Side-chain swaps in a nanobody against a Nostocales glyoxalase-family protein

The starting design was a 124-residue nanobody that sat with all three CDR loops against a mostly helical patch of its target, a glyoxalase/bleomycin resistance protein/dioxygenase from Nostocales. Nothing was measured in the lab: the structures were predicted, and each effect was judged by a computed score.

Target: MALKAVHHIQATYSLEVEDAMLSFYSRILGLTEIPRPDAVKNDSGAWYQVGNIELHVSREKNANNQLSRRHFCFQVDDLNTFENHLKEYGVEIIPDQRPLPGCVRFFIRDPGGNRIEIAEFVKSLCSN

Starting design: QVQLVESGGGLVQAGGSLRLSCAASGFTSDVNPMAWFRRAPGKEREFVAAIGWTGRSTYYTDSVKGRFTISRDHAKNTVSLQMNSLRPEDTAVYYCARTDGLVLGTEESSYAYWGQGTRVTVSA

Folding the sequences together gives this model.
């Protein structure tokens, strides 16, 4: 028996930055919001589709993300183009200080303080 | 050049309505919260209403709740304030404001960009 995949991930935020979180994921990152089940559809936040998984953006009382190195990674096809897009919206780019073979990357933080890696992978090196 | 331009002010009798509009131009981003503030004669500028990018996060000072409605139209880059059931104490210069970041606030210091204002006079 084995784990099959990541089904969804969650990014949390304190209530005071809710609109900023939603504008960040919907408008700046351009993710598609998806409907939530009736049981949670009236809660704060939103759910998004990202490739084959879901991203849940959810309120957390006294969220404490800003100092943490916990993160998730979004893959993009063109890192430089995505970086320029983020800069147009005033998103601070945190440079990669530990280059890995087969990818180029940088880091950002969302308004809730969640750390996010943005990476482009070189297919020929990754696919073997 | 970034600019906020208010319009729609004027003279109205108590109980009447006005709709203020604020046109934003020159900004590279449409995600920032926007707000209305007002300054009555002899008083300090005070918060009236604010709206976030989603349009779902709206805040109002207590004295205008139920009478004023803030809305925004991203296609036109405008923010509007529908003012109903106007009272003489609503007489003020109304200012449009925009944050520099993504976080909405109710204090003057939260807002980096300001319009010149539009005058609203409510007669008894």
């Amino acid at each position: 028996m084995a784990l099959k995949a990541v089904h969804h991930i969650q990014a949390t935020y304190s209530l005071e930055v809710e609109d900023a979180m939603l504008s960040f994921y919907s408008r700046i990152l351009g993710l598609t919001e998806i409907p939530r089940p009736d049981a949670v559809k009236n809660d704060s936040g939103a759910w998004y589709q990202v490739g084959n998984i879901e991203l849940h953006v959810s309120r957390e009382k006294n969220a404490n993300n800003q100092l943490s190195r916990r993160h998730f990674c979004f893959q993009v096809d063109d890192l430089n183009t995505f970086e320029n897009h983020l800069k147009e919206y005033g998103v601070e780019i945190i440079p990669d200080q530990r280059p890995l073979p087969g990818c180029v990357r940088f880091f950002i933080r969302d308004p809730g303080g969640n750390r996010i890696e943005i990476a482009e992978f070189v297919k020929s090196l990754c696919s073997n | 050049q970034v600019q906020l331009v208010e319009s729609g002010g004027g003279l109205v009798q108590a109980g009447g309505s006005l709709r203020l509009s604020c046109a934003a131009s020159g900004f590279t981003s449409d995600v920032n919260p926007m707000a209305w503030f007002r300054r009555a004669p002899g008083k300090e500028r005070e918060f009236v209403a604010a709206i976030g990018w989603t349009g779902r996060s709206t805040y109002y000072t207590d004295s205008v709740k139920g009478r004023f409605t803030i809305s925004r139209d991203h296609a036109k880059n405008t923010v509007s304030l529908q003012m109903n059931s106007l009272r003489p104490e609503d007489t003020a210069v109304y200012y449009c404001a925009r944050t520099d970041g993504l976080v909405l606030g109710t204090e003057e210091s939260s807002y980096a960009y300001w319009g010149q204002g539009t005058r609203v006079t409510v007669s008894a």

Numbering ran sequentially along each chain, without an antibody scheme. In CDR1, S29 lay against target Y89, D30 formed a salt bridge with target R27, and V31 touched target S23, R27, I28 and Y89. In CDR2, W53 lay across a target helix, with T54 and S57 beside target D19. From CDR3, L102 reached target A20 and I28. Each candidate was made from, and compared with, the best design so far, called the parent.

1. W53→R replaced the CDR2 tryptophan, which covered target L22, S23, S26 and R27 and made a backbone hydrogen bond to target D19. The candidate was predicted to bind far worse and was dropped. It could not be placed reliably on the target. Arginine probably lacked the broad ring surface needed here, and it may have been repelled by target R27.

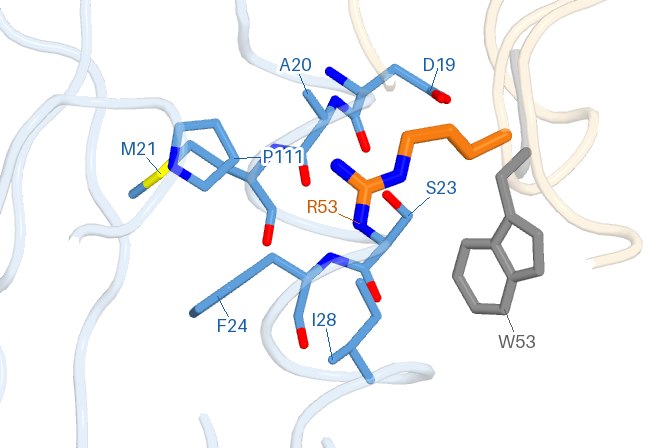
W53→R laid onto the parent's pose, with the old side chain gray, the new one orange, and target residues including D19, S23 and F24 blue. Throughout, dashed lines are the polar contacts of just the one model drawn; the text goes by what most predictions agree on, which may be fewer bonds.

2. L104→I altered a CDR3 residue that had no consistent contact with the target. Predicted binding was improved, and the candidate became the parent. I104 now rested against target D19. Isoleucine branches closer to the backbone than leucine, which may have brought the same nonpolar bulk within reach.

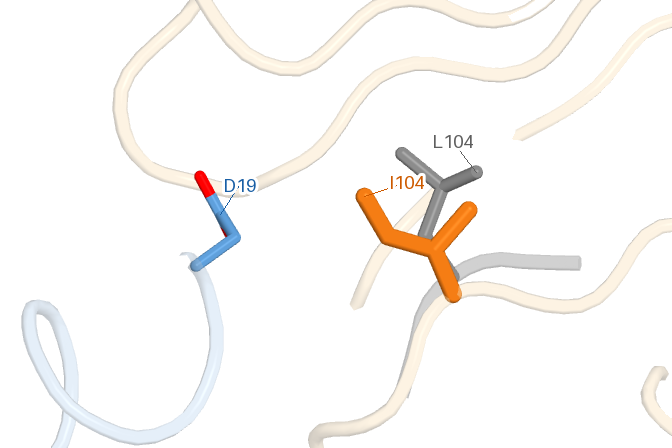
L104→I, shown with target D19.

3. D30→M + W53→D + T54→N + R56→M changed the salt-bridge partner of target R27, the tryptophan, a threonine hydrogen-bonded to target D19, and an arginine that grazed target L22. The candidate was far inferior by the score. No dependable complex emerged. Losing the salt bridge and the ring while adding a carboxylate near target D19 offered several possible causes, which could not be separated.

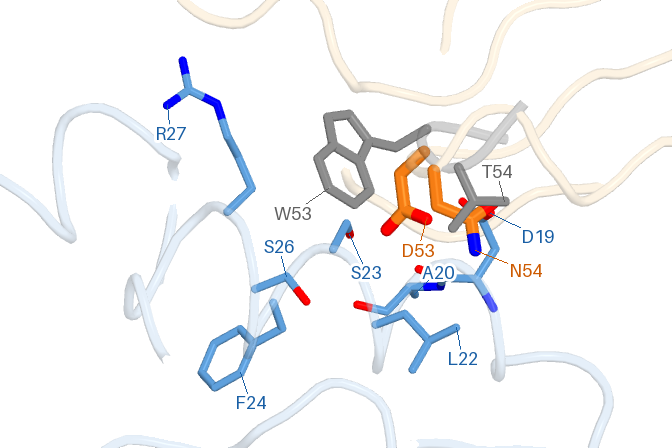
W53→D + T54→N on the parent's pose, with target residues including D19, L22 and R27.

4. S29→D put a negative charge where the CDR1 serine had touched target Y89. Predicted binding was reduced, so the parent was kept. D29 still met target Y89, but binder V31 lost target S23 and I28, and binder V103 lost target V17. Repulsion from nearby target E88 may have shifted the nanobody enough to loosen contacts elsewhere.

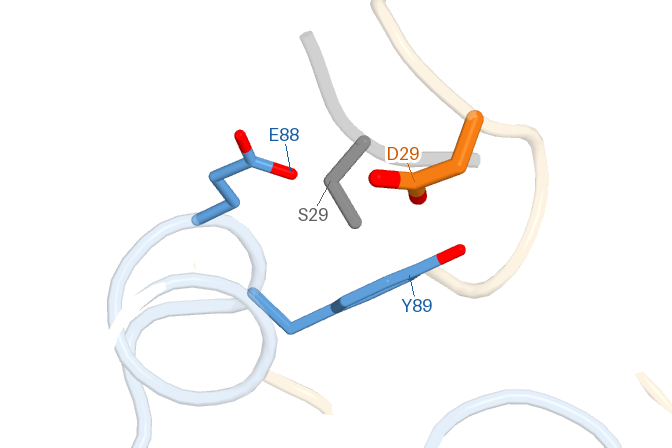
S29→D beside target E88 and Y89.

5. W53→Q substituted a neutral amide for the ring lying over target L22, S23, S26 and R27. This candidate was predicted to bind far worse. Its position on the target was uncertain. Since a neutral replacement also fared badly, loss of the aromatic surface explained both this swap and W53→R better than charge alone did.

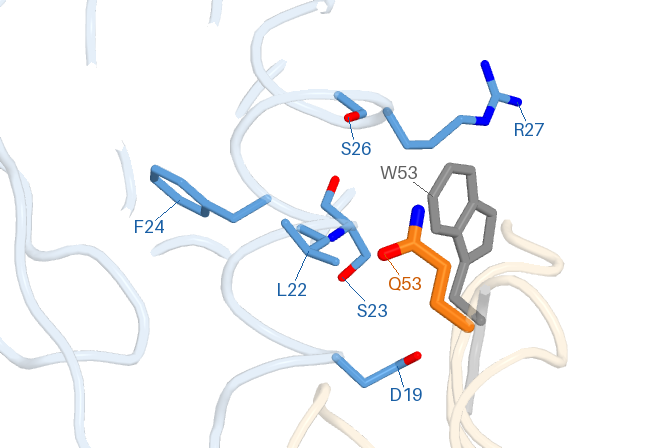
W53→Q on the parent's pose, with target residues including L22, S23, S26 and R27.

6. G55→Q + S57→T changed two CDR2 residues: the glycine had no lasting target contact, while the serine touched and hydrogen-bonded to target D19. The candidate was superior by the score, and both swaps were carried forward. T57 kept the serine's interactions, Q55 found no steady partner, and binder V31 lost target S23. These contacts did not explain the gain, although either swap might have stiffened the loop.

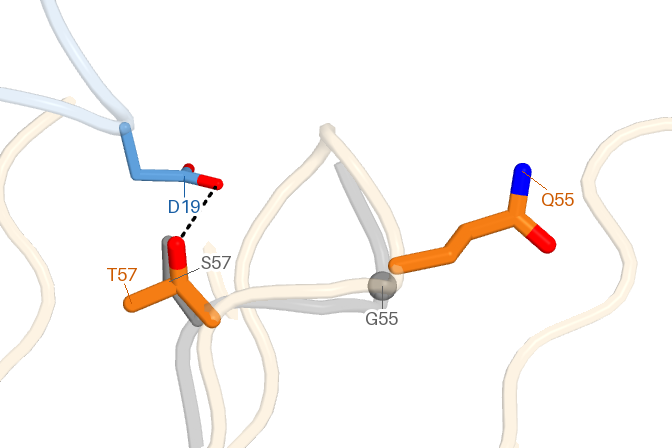
G55→Q + S57→T, shown with target D19.

7. S29→T + N32→D + G105→R + S109→E altered CDR1 and CDR3, where of these four residues only S29, against target Y89, had a steady contact. Predicted binding was improved, making this the new parent. T29 stayed on target Y89, and the other three still lacked consistent partners. Binder I104 regained its contact with target D19, first seen in candidate 2. An indirect effect on loop shape was plausible, but no single swap could be credited.

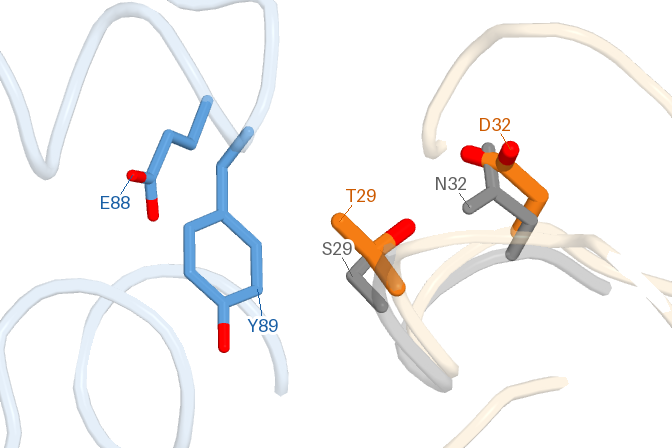
S29→T + N32→D, shown with target E88 and Y89.

8. D30→S + T54→Q + L102→N + I104→V replaced the partner of target R27, two residues touching target D19, and the leucine lying against target A20, F24 and I28. Predicted binding was greatly reduced, and the parent stood. The complex could not be modelled with confidence. Among the possible causes, serine could not form the salt bridge, and polar asparagine was a poor match for the leucine's hydrophobic patch.

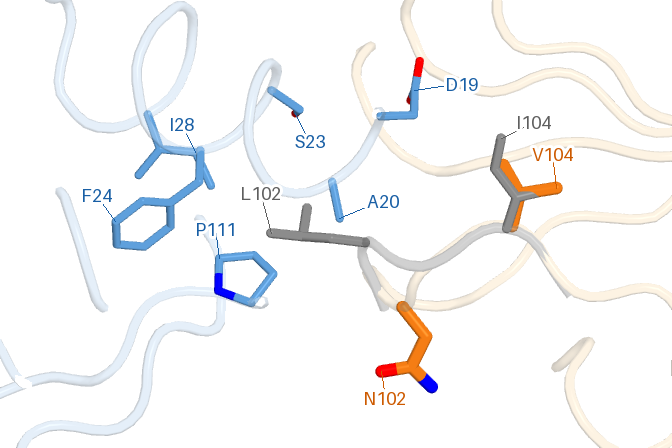
L102→N + I104→V on the parent's pose, with target residues including D19, A20, F24 and I28.

9. T28→Q + T29→Y + W53→M + T57→Y changed residues that had, respectively, brushed target E88, touched target Y89, covered the target helix and hydrogen-bonded to target D19. By the score, the result was far inferior. No reliable pose was found. Losing the tryptophan might have sufficed, as in candidates 1 and 5, but methionine was not tested alone.

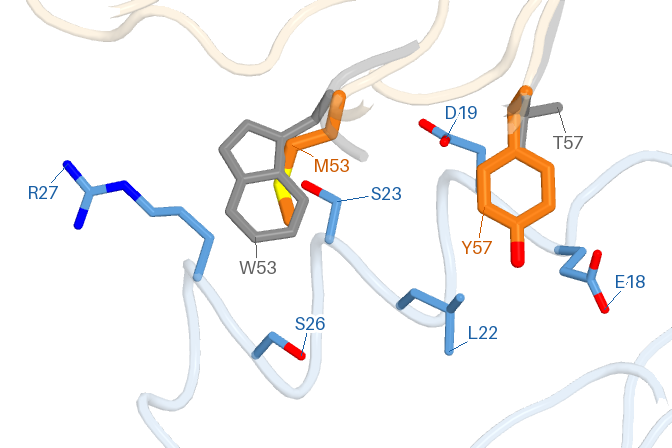
W53→M + T57→Y on the parent's pose, with target residues including D19, S23 and R27.

10. T28→R + T29→H + G52→H + V103→Q replaced the two threonines near target E88 and Y89, a glycine just reaching target D19, and a valine against target V17. The candidate was predicted to bind far worse. Its contacts could not be assigned. Histidine at binder position 52 may have crowded target D19, and glutamine may have suited nonpolar target V17 poorly.

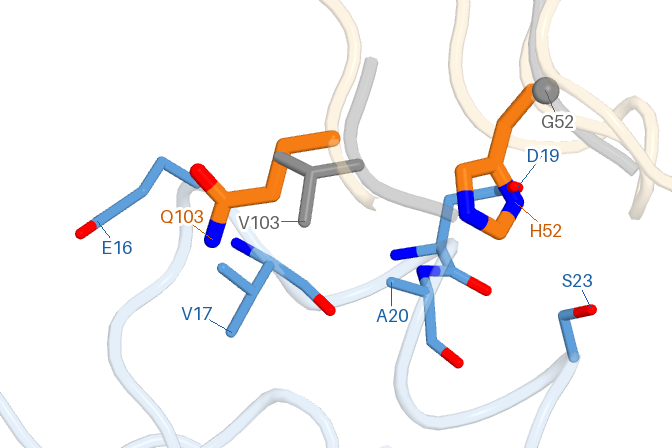
G52→H + V103→Q on the parent's pose, with target residues including V17, D19 and A20.

11. T29→S + I104→L restored two starting residues at positions touching target Y89 and D19, respectively. Predicted binding was reduced, so T29 and I104 stayed. S29 still met target Y89, whereas L104 left target D19 and only skimmed target E16. This agreed with the advantage of isoleucine in candidate 2, although the serine may also have contributed.

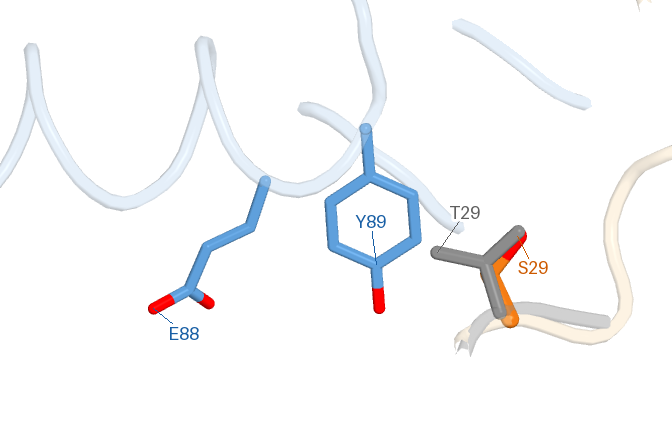
T29→S beside target E88 and Y89.

12. T28→H + T54→K + L102→F + V103→Y enlarged four side chains. T28 had grazed target E88, T54 had hydrogen-bonded to target D19, and the CDR3 pair had covered target V17, A20, F24 and I28. The candidate was far inferior by the score. It had no trustworthy placement. The rings may have been too bulky, and any attraction between lysine and target D19 apparently did not compensate.

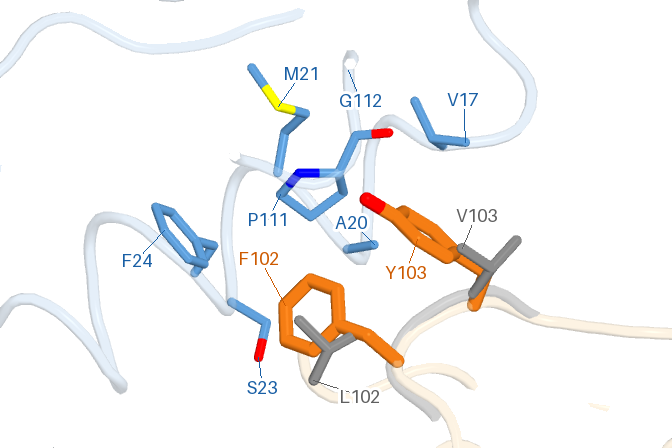
L102→F + V103→Y on the parent's pose, with target residues including V17, A20 and F24.

13. T54→Y changed only the threonine, which touched target D19 and L22 and held that aspartate through backbone and side-chain hydrogen bonds. Predicted binding was sharply reduced. No convincing pose remained. Tyrosine also carries a hydroxyl, but at the far end of a large ring, so it probably could neither reproduce the short-range bond nor fit the space.

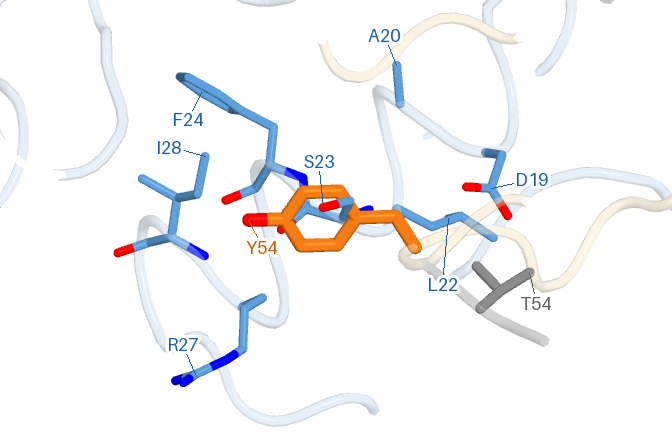
T54→Y on the parent's pose, with target residues including D19, L22 and S23.

14. T54→I + T57→Y + L102→Y + V103→S replaced both threonines bonded to target D19 and the CDR3 pair on target V17, A20, F24 and I28. This candidate was predicted to bind far worse. Its modelled contacts were too uncertain to interpret. Isoleucine kept threonine's branching but lacked its hydroxyl, a plausible cost that could not be separated from the other three swaps.

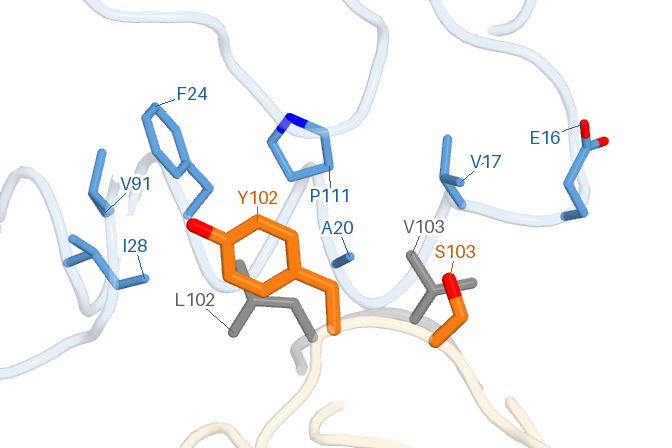
L102→Y + V103→S, with target residues including V17, A20, F24 and I28.

15. T57→R placed a long, positive side chain where threonine had touched and hydrogen-bonded to target D19. The candidate was inferior by the score and was set aside. R57 formed a salt bridge with target E18 instead, and binder R56 settled against target L22. The new ion pair was probably worth less than the short hydroxyl bond, which both serine and threonine had supplied.

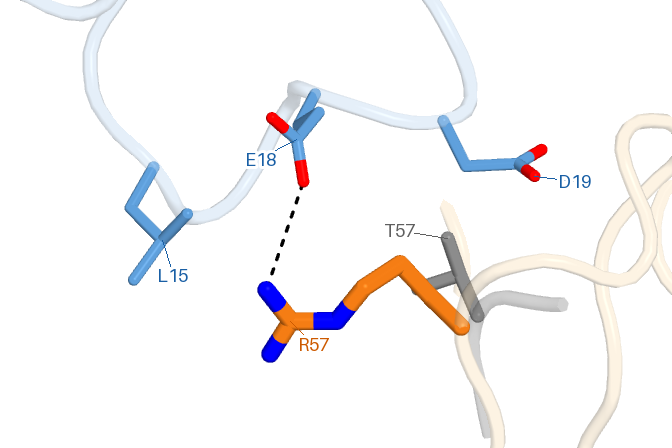
T57→R, shown with target L15, E18 and D19.

16. V31→Q + T54→H replaced the valine against target R27 and Y89 and the threonine on target D19 and L22. Predicted binding was greatly reduced. The nanobody could not be positioned with confidence. As with tyrosine, a ring at binder position 54 may have disrupted the bonds to target D19, though the polar glutamine could also have been responsible.

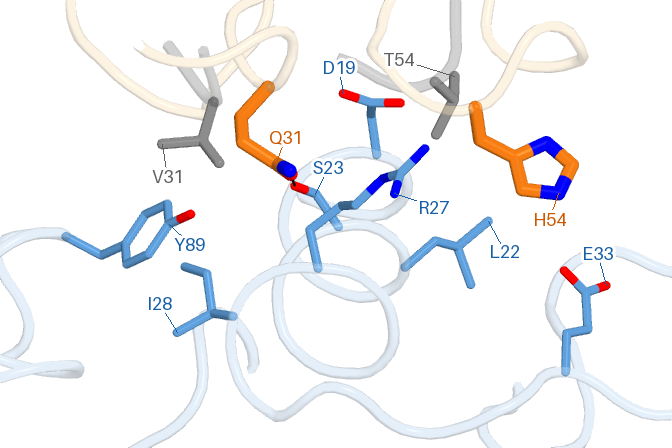
V31→Q + T54→H, with target residues including D19, L22, R27 and Y89.

The best design overall was candidate 7, carrying S29→T + N32→D + G55→Q + S57→T + L104→I + G105→R + S109→E. It was predicted to bind far better than the starting design, and its interface was modelled with confidence.

Final design: QVQLVESGGGLVQAGGSLRLSCAASGFTTDVDPMAWFRRAPGKEREFVAAIGWTQRTTYYTDSVKGRFTISRDHAKNTVSLQMNSLRPEDTAVYYCARTDGLVIRTEEESYAYWGQGTRVTVSA

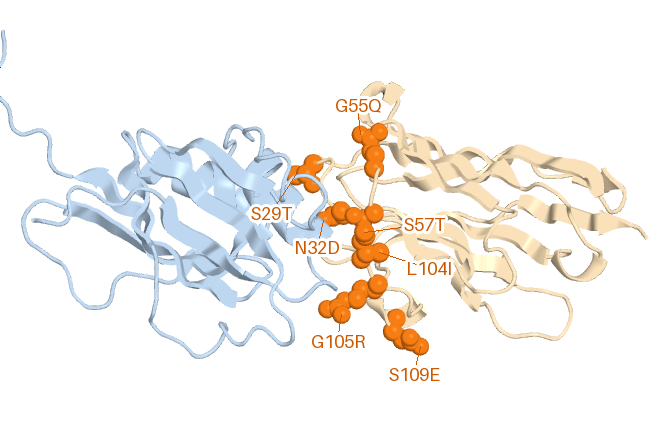
The whole final complex, with the target pale blue, the binder pale orange, and side chains that differ from the start as orange spheres.

The predictions favored a binder anchored through CDR2, with tryptophan at position 53 spread over target S23, S26 and R27, and small hydroxyl-bearing side chains at 54 and 57 hydrogen-bonded to target D19. In CDR3 they favored aliphatic residues: L102 on target A20, F24 and I28, V103 on target V17, and isoleucine over leucine at 104. In CDR1, the best design paired D30 with target R27 and set compact T29 and V31 against target Y89. Support for binder positions 30, 31, 102 and 103 was weaker, since they changed only alongside others. The swaps to avoid, by these predictions, were those that replaced W53 or T54, put a negative charge at binder position 29, or gave up the bond from position 57 to target D19 for a salt bridge elsewhere.